Nanobody variants against a helix-turn-helix protein from Alphaproteobacteria

Sequence of the helix-turn-helix target: MNPGQPENPPLLTVEQIRMAKAALGWSNPTLAEKTGLHRNTLNRAENGEAKRSTLELLRRVFEEAGIEFIPENGGGAGIRFRNRADGTRDEH

Sequence of the starting nanobody (VHH): QLQLVESGGGLVQAGGSLRLSCTASGSAGLMGWFRQGPGKEREFVAVIHWQDGTTYYVDSVKGRFTISRDNAKNTLYLQMNSLKSEDTAVYYCAAWVSRRGPNLYWGKGTRVTVSS

This is the structural model for those sequences.
Amino acid sequence: MNPGQPENPPLLTVEQIRMAKAALGWSNPTLAEKTGLHRNTLNRAENGEAKRSTLELLRRVFEEAGIEFIPENGGGAGIRFRNRADGTRDEH
Amino acid sequence: QLQLVESGGGLVQAGGSLRLSCTASGSAGLMGWFRQGPGKEREFVAVIHWQDGTTYYVDSVKGRFTISRDNAKNTLYLQMNSLKSEDTAVYYCAAWVSRRGPNLYWGKGTRVTVSS
């Protein structure tokens, strides 16, 4: 057995996707451009029909853009902007 | 602009293996592979986070393909084992550069043909 491997890494909820898009000001065409994903794939993701691999890519691209995803432990799933080491935030 | 140069494509029999490489002219935060088969839309294959080495794959390649990187050479790899005819595609290297927000850059592609 390989007990040291996590069973499921954290994934994005539909609400987290919507929050990240709004926070970055990204339209769906912009999201397609930033991720390389087809618009139909993105539409499925926003309707709760995304494949796991799509959610994994979306999460990483949003994280590269400065988003931190907050798990739903204790208060519902959310997002925030990552603070940089010098105390500044990424611009929008 | 970031330049990405792929290599390693070719003709291979089903069940065979092939290793793709992509050399980047600069730094990226995230790098990966997409592919476009005949008459199909381009699809995501695999991505690696450059600093921590975390990887993600489309389900159809899990267990057969391995993405990796060599930080010293700014080079991304895709090891493709147990190849199937459905893996026939042009494979594109992709890189996300985070300076001034993530921008996605593409290589020219390298062709992989899997014969039965």

The site comprised target Trp26, a stretch around Lys34 to His38, and helical residues from Ser53 to Ala65, where nonpolar Leu57 and Val61 lay among charged Glu56, Arg60 and Glu64. The nanobody covered it with its binding loops (CDR1 to CDR3) and part of its framework. Numbering is sequential along each chain and follows no antibody scheme. All structures and effects on binding described here were computed, not measured.

The first mutant combined G29S in CDR1 with W96L in CDR3 and was strongly disfavored by the calculation. Binder Gly29 had only grazed target Glu64, whereas Trp96 had rested against target Leu57 and Val61 and hydrogen-bonded to the Lys34 backbone. No reliable pose was obtained. Leucine is smaller and lacks a side-chain donor, making W96L the likelier cause, although the mutations were not separated.

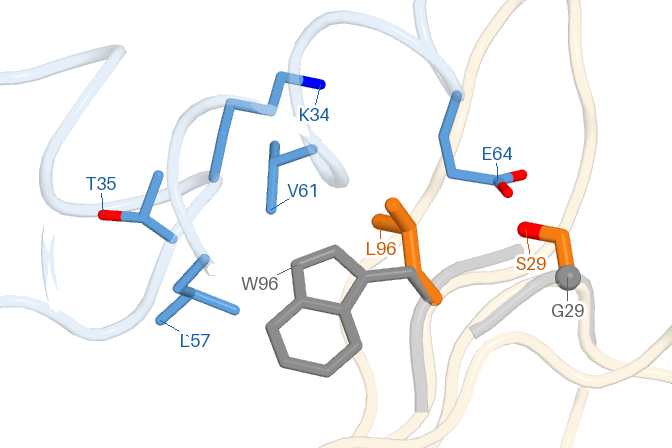
W96L and G29S laid onto the earlier pose near target Lys34, Leu57, Val61 and Glu64, with old side chains gray, new ones orange and target residues blue. Dashes in these pictures mark polar contacts in a single prediction; the discussion ignores those that don't recur across predictions.

H49Q in CDR2 with S98K in CDR3 was predicted to be neutral, and the starting design remained the running best. Binder His49 had lain against target Arg60, and Ser98 had hydrogen-bonded to target Glu64. Each replacement made only marginal contact with the same partner, suggesting that neither interaction was essential.

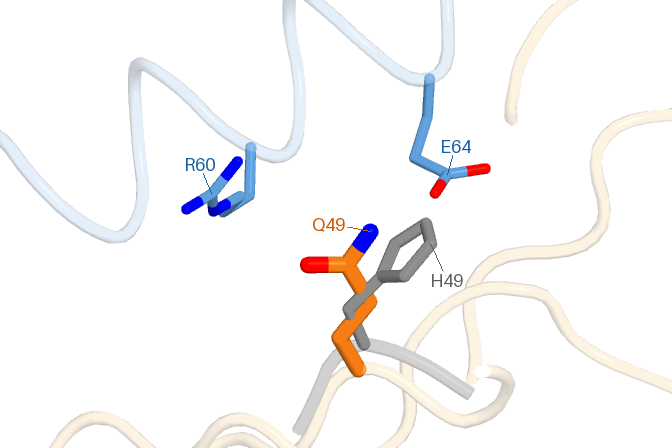
H49Q beside target Arg60 and Glu64.

With L30R and W96H, the modelled interface deteriorated sharply. The binder could not be placed with confidence. In CDR1, Leu30 had contacted target Arg60 and Glu64, so arginine there may have been repelled by the former. Histidine also offers less nonpolar surface than tryptophan for target Leu57 and Val61. Either change could have been responsible.

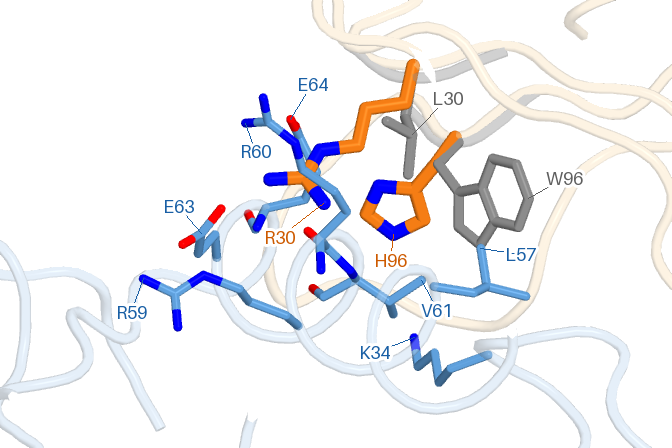
L30R and W96H overlaid on the earlier pose, with target Lys34, Leu57, Arg60, Val61 and Glu64.

The D52Q and L104S mutant was predicted to be highly deleterious. Binder Asp52 in CDR2 had formed a salt bridge with target Arg60, and Leu104 in CDR3 had leaned on target Lys34. The mutations removed a complementary charge and a nonpolar side chain together, and no dependable pose remained to suggest which mattered more.

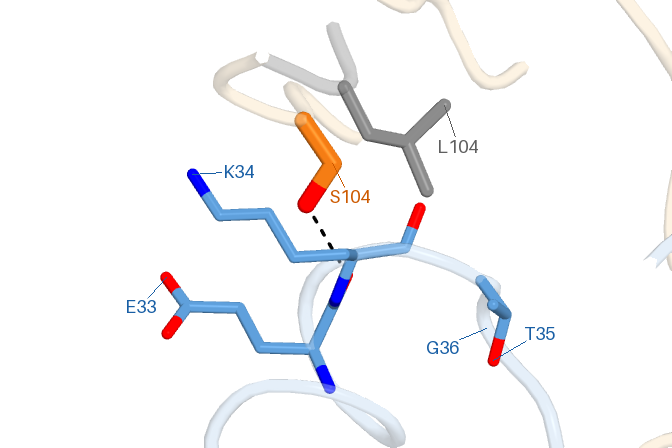
L104S beside target residues Glu33 to Gly36.

The modelled interface improved with Q51R and Y56N, in and beside CDR2, and this mutant became the running best. Binder position 51 had no persistent target contact before or after. Tyr56 had lain against target Glu56 and Arg60, whereas Asn56 contacted target Glu56 and Ser53 and hydrogen-bonded to the Ser53 backbone. Binder Val47 lost its contact with target Leu57. The new hydrogen bond may have helped, but a contribution from Arg51 could not be excluded.

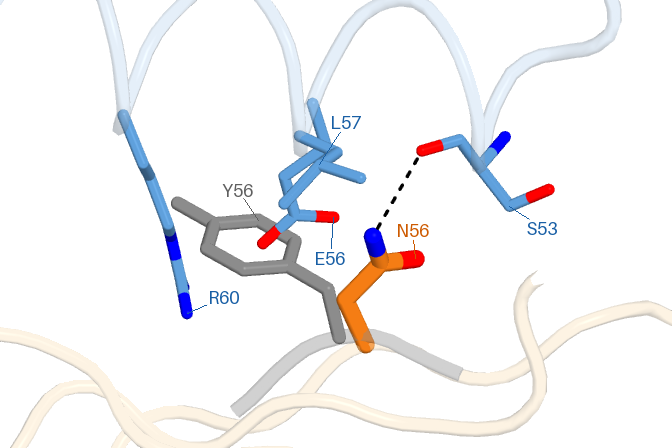
Y56N with target Ser53, Glu56, Leu57 and Arg60.

T54R alone was disfavored by the calculation and was not kept. Binder Thr54, in CDR2, had hydrogen-bonded to target Arg60 through both backbone and side chain. Arginine exchanged those bonds for a positive charge near Arg60, which plausibly explained the penalty.

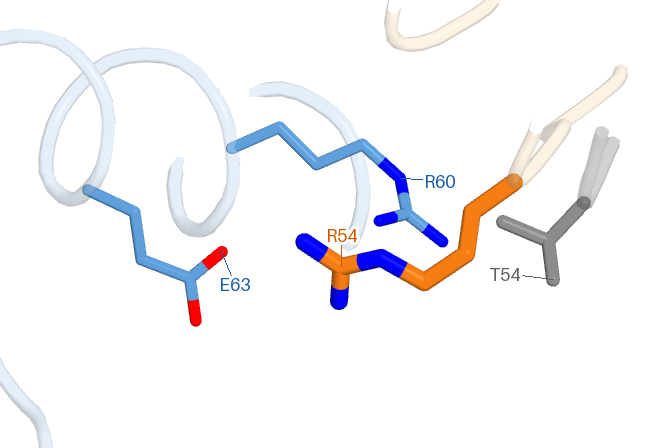
T54R near target Arg60 and Glu63.

Combining T55V with W96Y caused a large deterioration of the modelled interface. No credible pose emerged. Binder Thr55 had merely brushed target Glu56 and Arg60, so the loss of Trp96 was the more probable cause. Although aromatic, tyrosine may be unable to cover target Leu57 and Val61 while also donating a hydrogen bond to the Lys34 backbone.

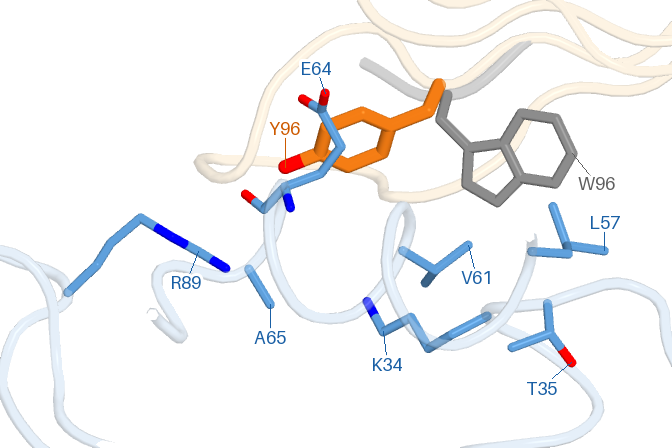
W96Y superimposed on the earlier pose, among target Lys34, Thr35, Leu57 and Val61.

I48Y with P102E was predicted to be neutral and was not carried forward. Neither side chain at binder position 48 steadily engaged the target. In CDR3, Pro102 had contacted target Trp26, Glu64 and Ala65, with its backbone hydrogen-bonded to target Lys34. Glu102 kept only the Glu64 and Ala65 contacts, and binder Phe44 parted from target Ser53. The contacts did not explain why these losses were tolerated.

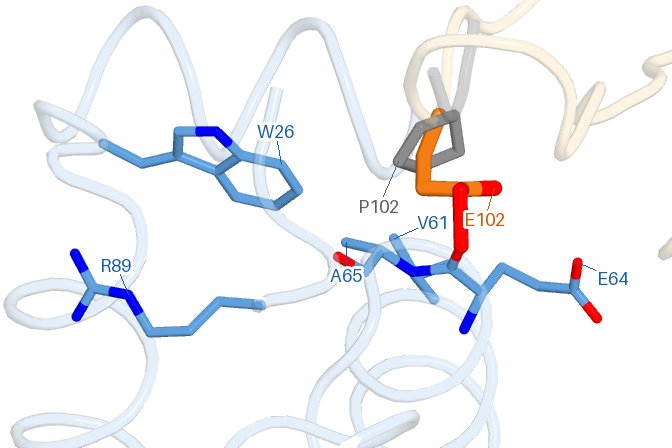
P102E with target Trp26, Val61, Glu64 and Ala65.

T54R together with P102L was favored by the calculation, giving a new running best. Binder Arg54 again traded hydrogen bonds for a like charge near target Arg60. Leu102 preserved the proline's contacts and also reached target Val61. Binder Leu30 gained contact with target Val61, and Val47 regained target Leu57. The hydrogen bond from binder Ser98 moved to the backbone of target Glu64, while that from Asn103 to target Lys34 disappeared. Because T54R alone had been disfavored, the gain was attributable to P102L, probably through fuller coverage of the nonpolar patch.

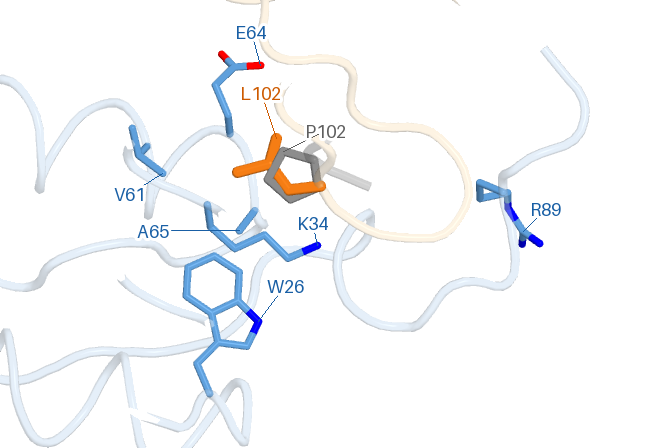
P102L among target Trp26, Lys34, Val61, Glu64 and Ala65.

The single mutation H49T was predicted to be beneficial and joined the running best. In this background, binder His49 had hydrogen-bonded to target Glu64, whereas Thr49 only skimmed target Arg60. The contacts did not account for the improvement, although a smaller side chain may have eased crowding in CDR2.

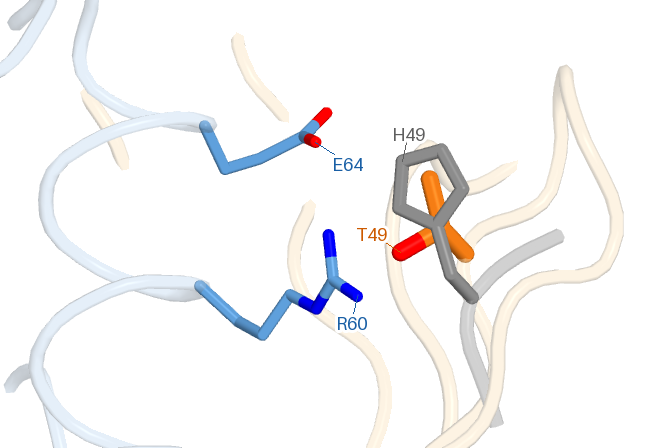
H49T near target Arg60 and Glu64.

L102H with N103D was strongly disfavored by the calculation. The pose shifted, and binder His102 had no stable target contact in place of the leucine's nonpolar contacts and backbone hydrogen bond. Binder position 103 went from grazing target Lys34 to grazing target Gln16. A more polar residue at 102 may have released CDR3 from its patch, though the added negative charge could also have contributed.

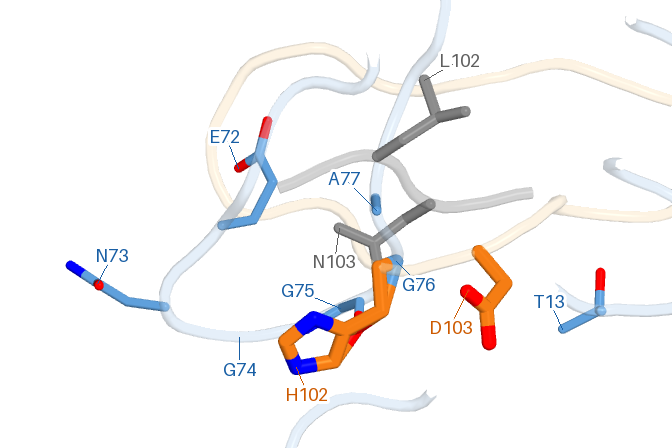
L102H and N103D, with the old binder laid onto the new pose near target Thr13 and Glu72 to Ala77.

The L30Y and L102R mutant was predicted to be severely deleterious. It yielded no trustworthy pose. Both binder leucines had contacted target Val61 and Glu64, with Leu30 also meeting target Arg60 and Leu102 target Trp26 and Ala65. A bulkier ring at 30, a charge against nonpolar surface at 102, or both may have disrupted this cluster.

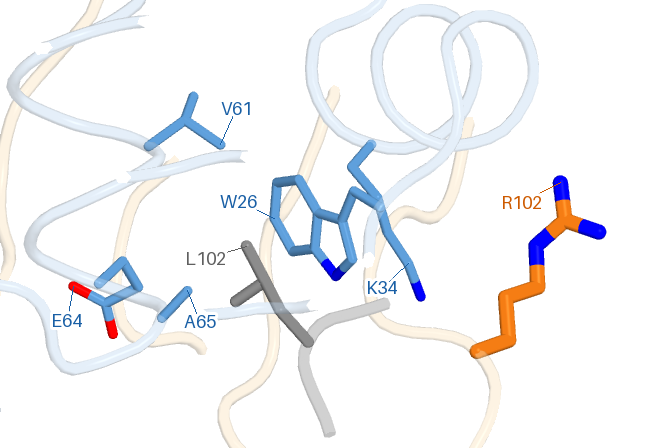
L102R placed on the earlier pose beside target Trp26, Lys34, Val61, Glu64 and Ala65.

T49I with the reversion N56Y left the modelled interface about as good as before, and the running best stood. Binder Ile49 settled against target Arg60, which threonine had scarcely reached, and Tyr56 added Arg60 to the asparagine's contact with target Glu56. More contact with this arginine thus brought no net predicted gain.

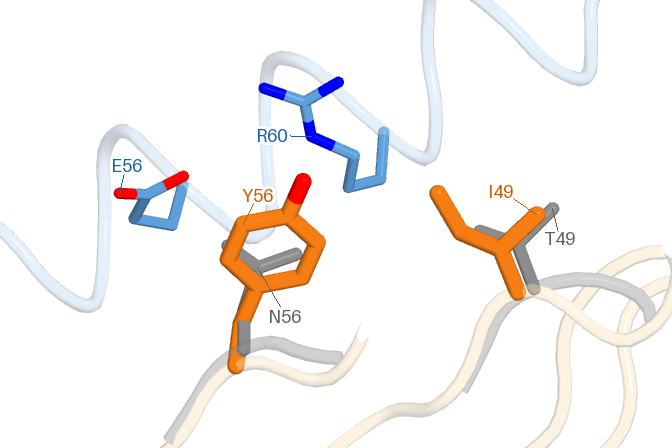
N56Y and T49I beside target Glu56 and Arg60.

With L104Q, the modelled interface deteriorated. Both side chains made only glancing contact with target Glu33 to Gly36. However, binder Trp96 lost its contact with target Leu57, while Arg100 gained one with target Glu91. Leu104 may therefore have acted indirectly, helping to hold CDR3 and its tryptophan in position.

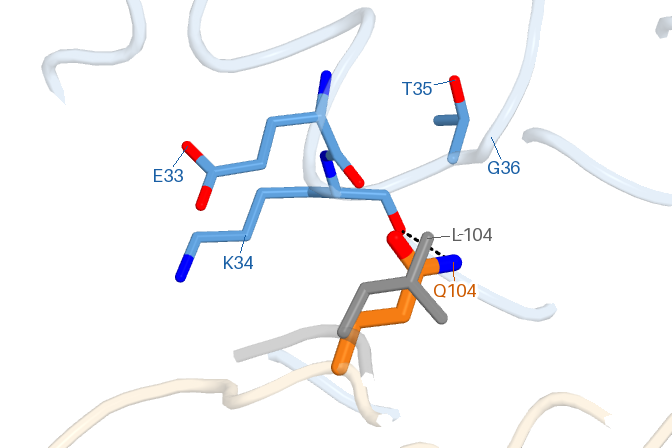
L104Q alongside target Glu33, Lys34, Thr35 and Gly36.

R54K with N103K was neither favored nor disfavored by the calculation and was not retained. Binder Lys54 still lay against target Arg60, without the close approach of like charges seen with arginine. Lys103, like the asparagine, hardly reached target Lys34. Easing the apparent repulsion at 54 gave no evident advantage in this pairing.

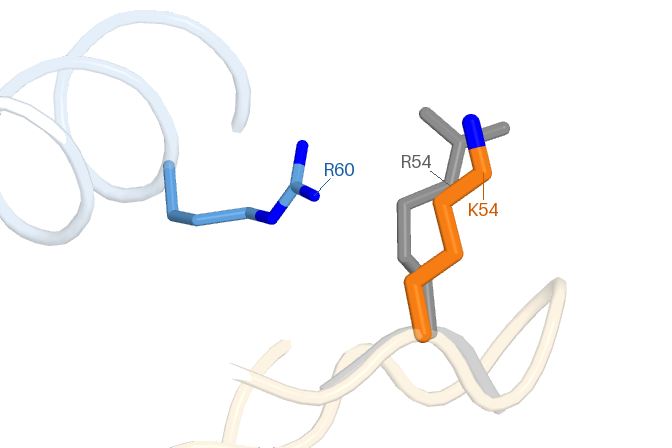
R54K next to target Arg60.

V47Y, at the base of CDR2, was predicted to be neutral, leaving the running best unchanged. Tyrosine kept the valine's contact with target Leu57 and extended to Arg60. Binder Leu30 lost target Val61, and the charge of binder Arg54 no longer sat close to target Arg60. These gains and losses may have cancelled.

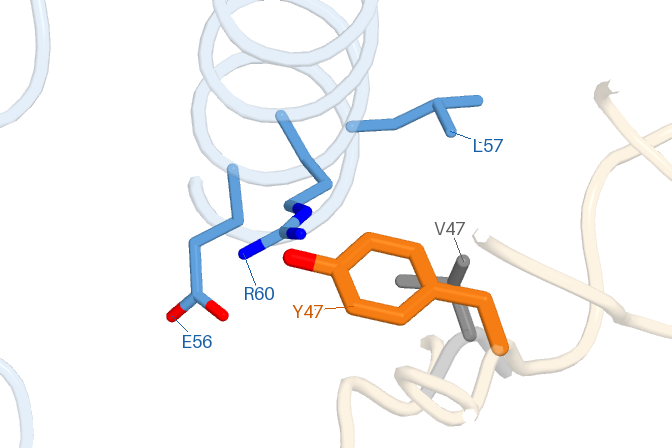
V47Y with target Glu56, Leu57 and Arg60.

N56Y paired with L102A was predicted to be deleterious. Binder Tyr56 kept the contact with target Glu56 and both touched and hydrogen-bonded to Arg60. Ala102 retained target Glu64 and Ala65 but lost Trp26, Val61 and its backbone hydrogen bond to Lys34. Since N56Y had been tolerated alongside T49I, shortening the leucine was the likelier cause.

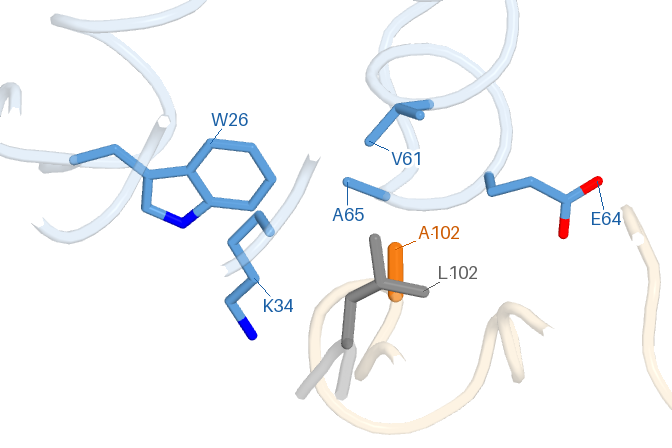
L102A facing target Trp26, Lys34, Val61, Glu64 and Ala65.

The best design overall carried H49T, Q51R, T54R, Y56N and P102L. The calculation strongly favored it over the starting design, and its interface was predicted with confidence.

Its sequence: QLQLVESGGGLVQAGGSLRLSCTASGSAGLMGWFRQGPGKEREFVAVITWRDGRTNYVDSVKGRFTISRDNAKNTLYLQMNSLKSEDTAVYYCAAWVSRRGLNLYWGKGTRVTVSS

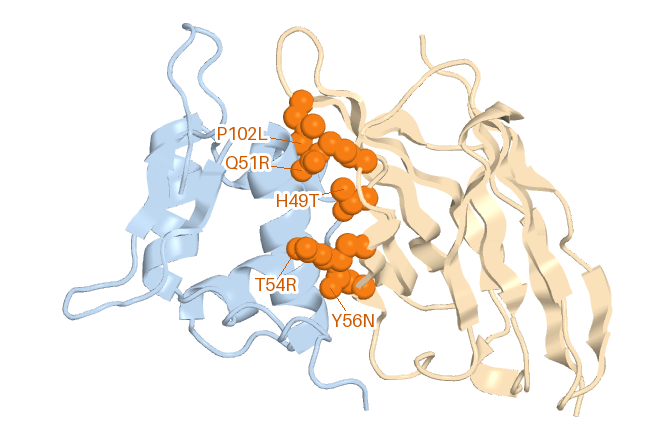
The whole final complex, with the target pale blue, the binder pale orange and side chains that differ from the start as orange spheres.

Taken together, the predictions favored a binder that covered the target's nonpolar surface with large hydrophobic side chains from CDR3. Binder Trp96 lay on target Leu57 and Val61, Leu102 spanned target Trp26, Val61, Glu64 and Ala65, and both hydrogen-bonded to target Lys34. Binder Leu30 and Val47 extended this cover, as did the framework aromatics Phe34, Phe44 and Trp106 around target Gly36, Ser53 and Leu57, although those aromatics were never varied. Leucine was preferred to glutamine at binder position 104, and threonine to histidine at 49. Positions 47 and 56 accepted more than one side-chain size, and extra contact with target Arg60 offered no evident benefit.

The predictions argued against replacing binder Trp96, since every mutant with leucine, histidine or tyrosine there was strongly disfavored, though each carried a second mutation. The same caveat applied to arginine or tyrosine at 30 and to histidine, arginine or alanine at 102, where glutamate had been tolerated in place of proline. Arginine at binder position 54, beside target Arg60, was disfavored on its own despite its presence in the best design. The clearest predicted preferences were for tryptophan at 96 and leucine at 102 and 104.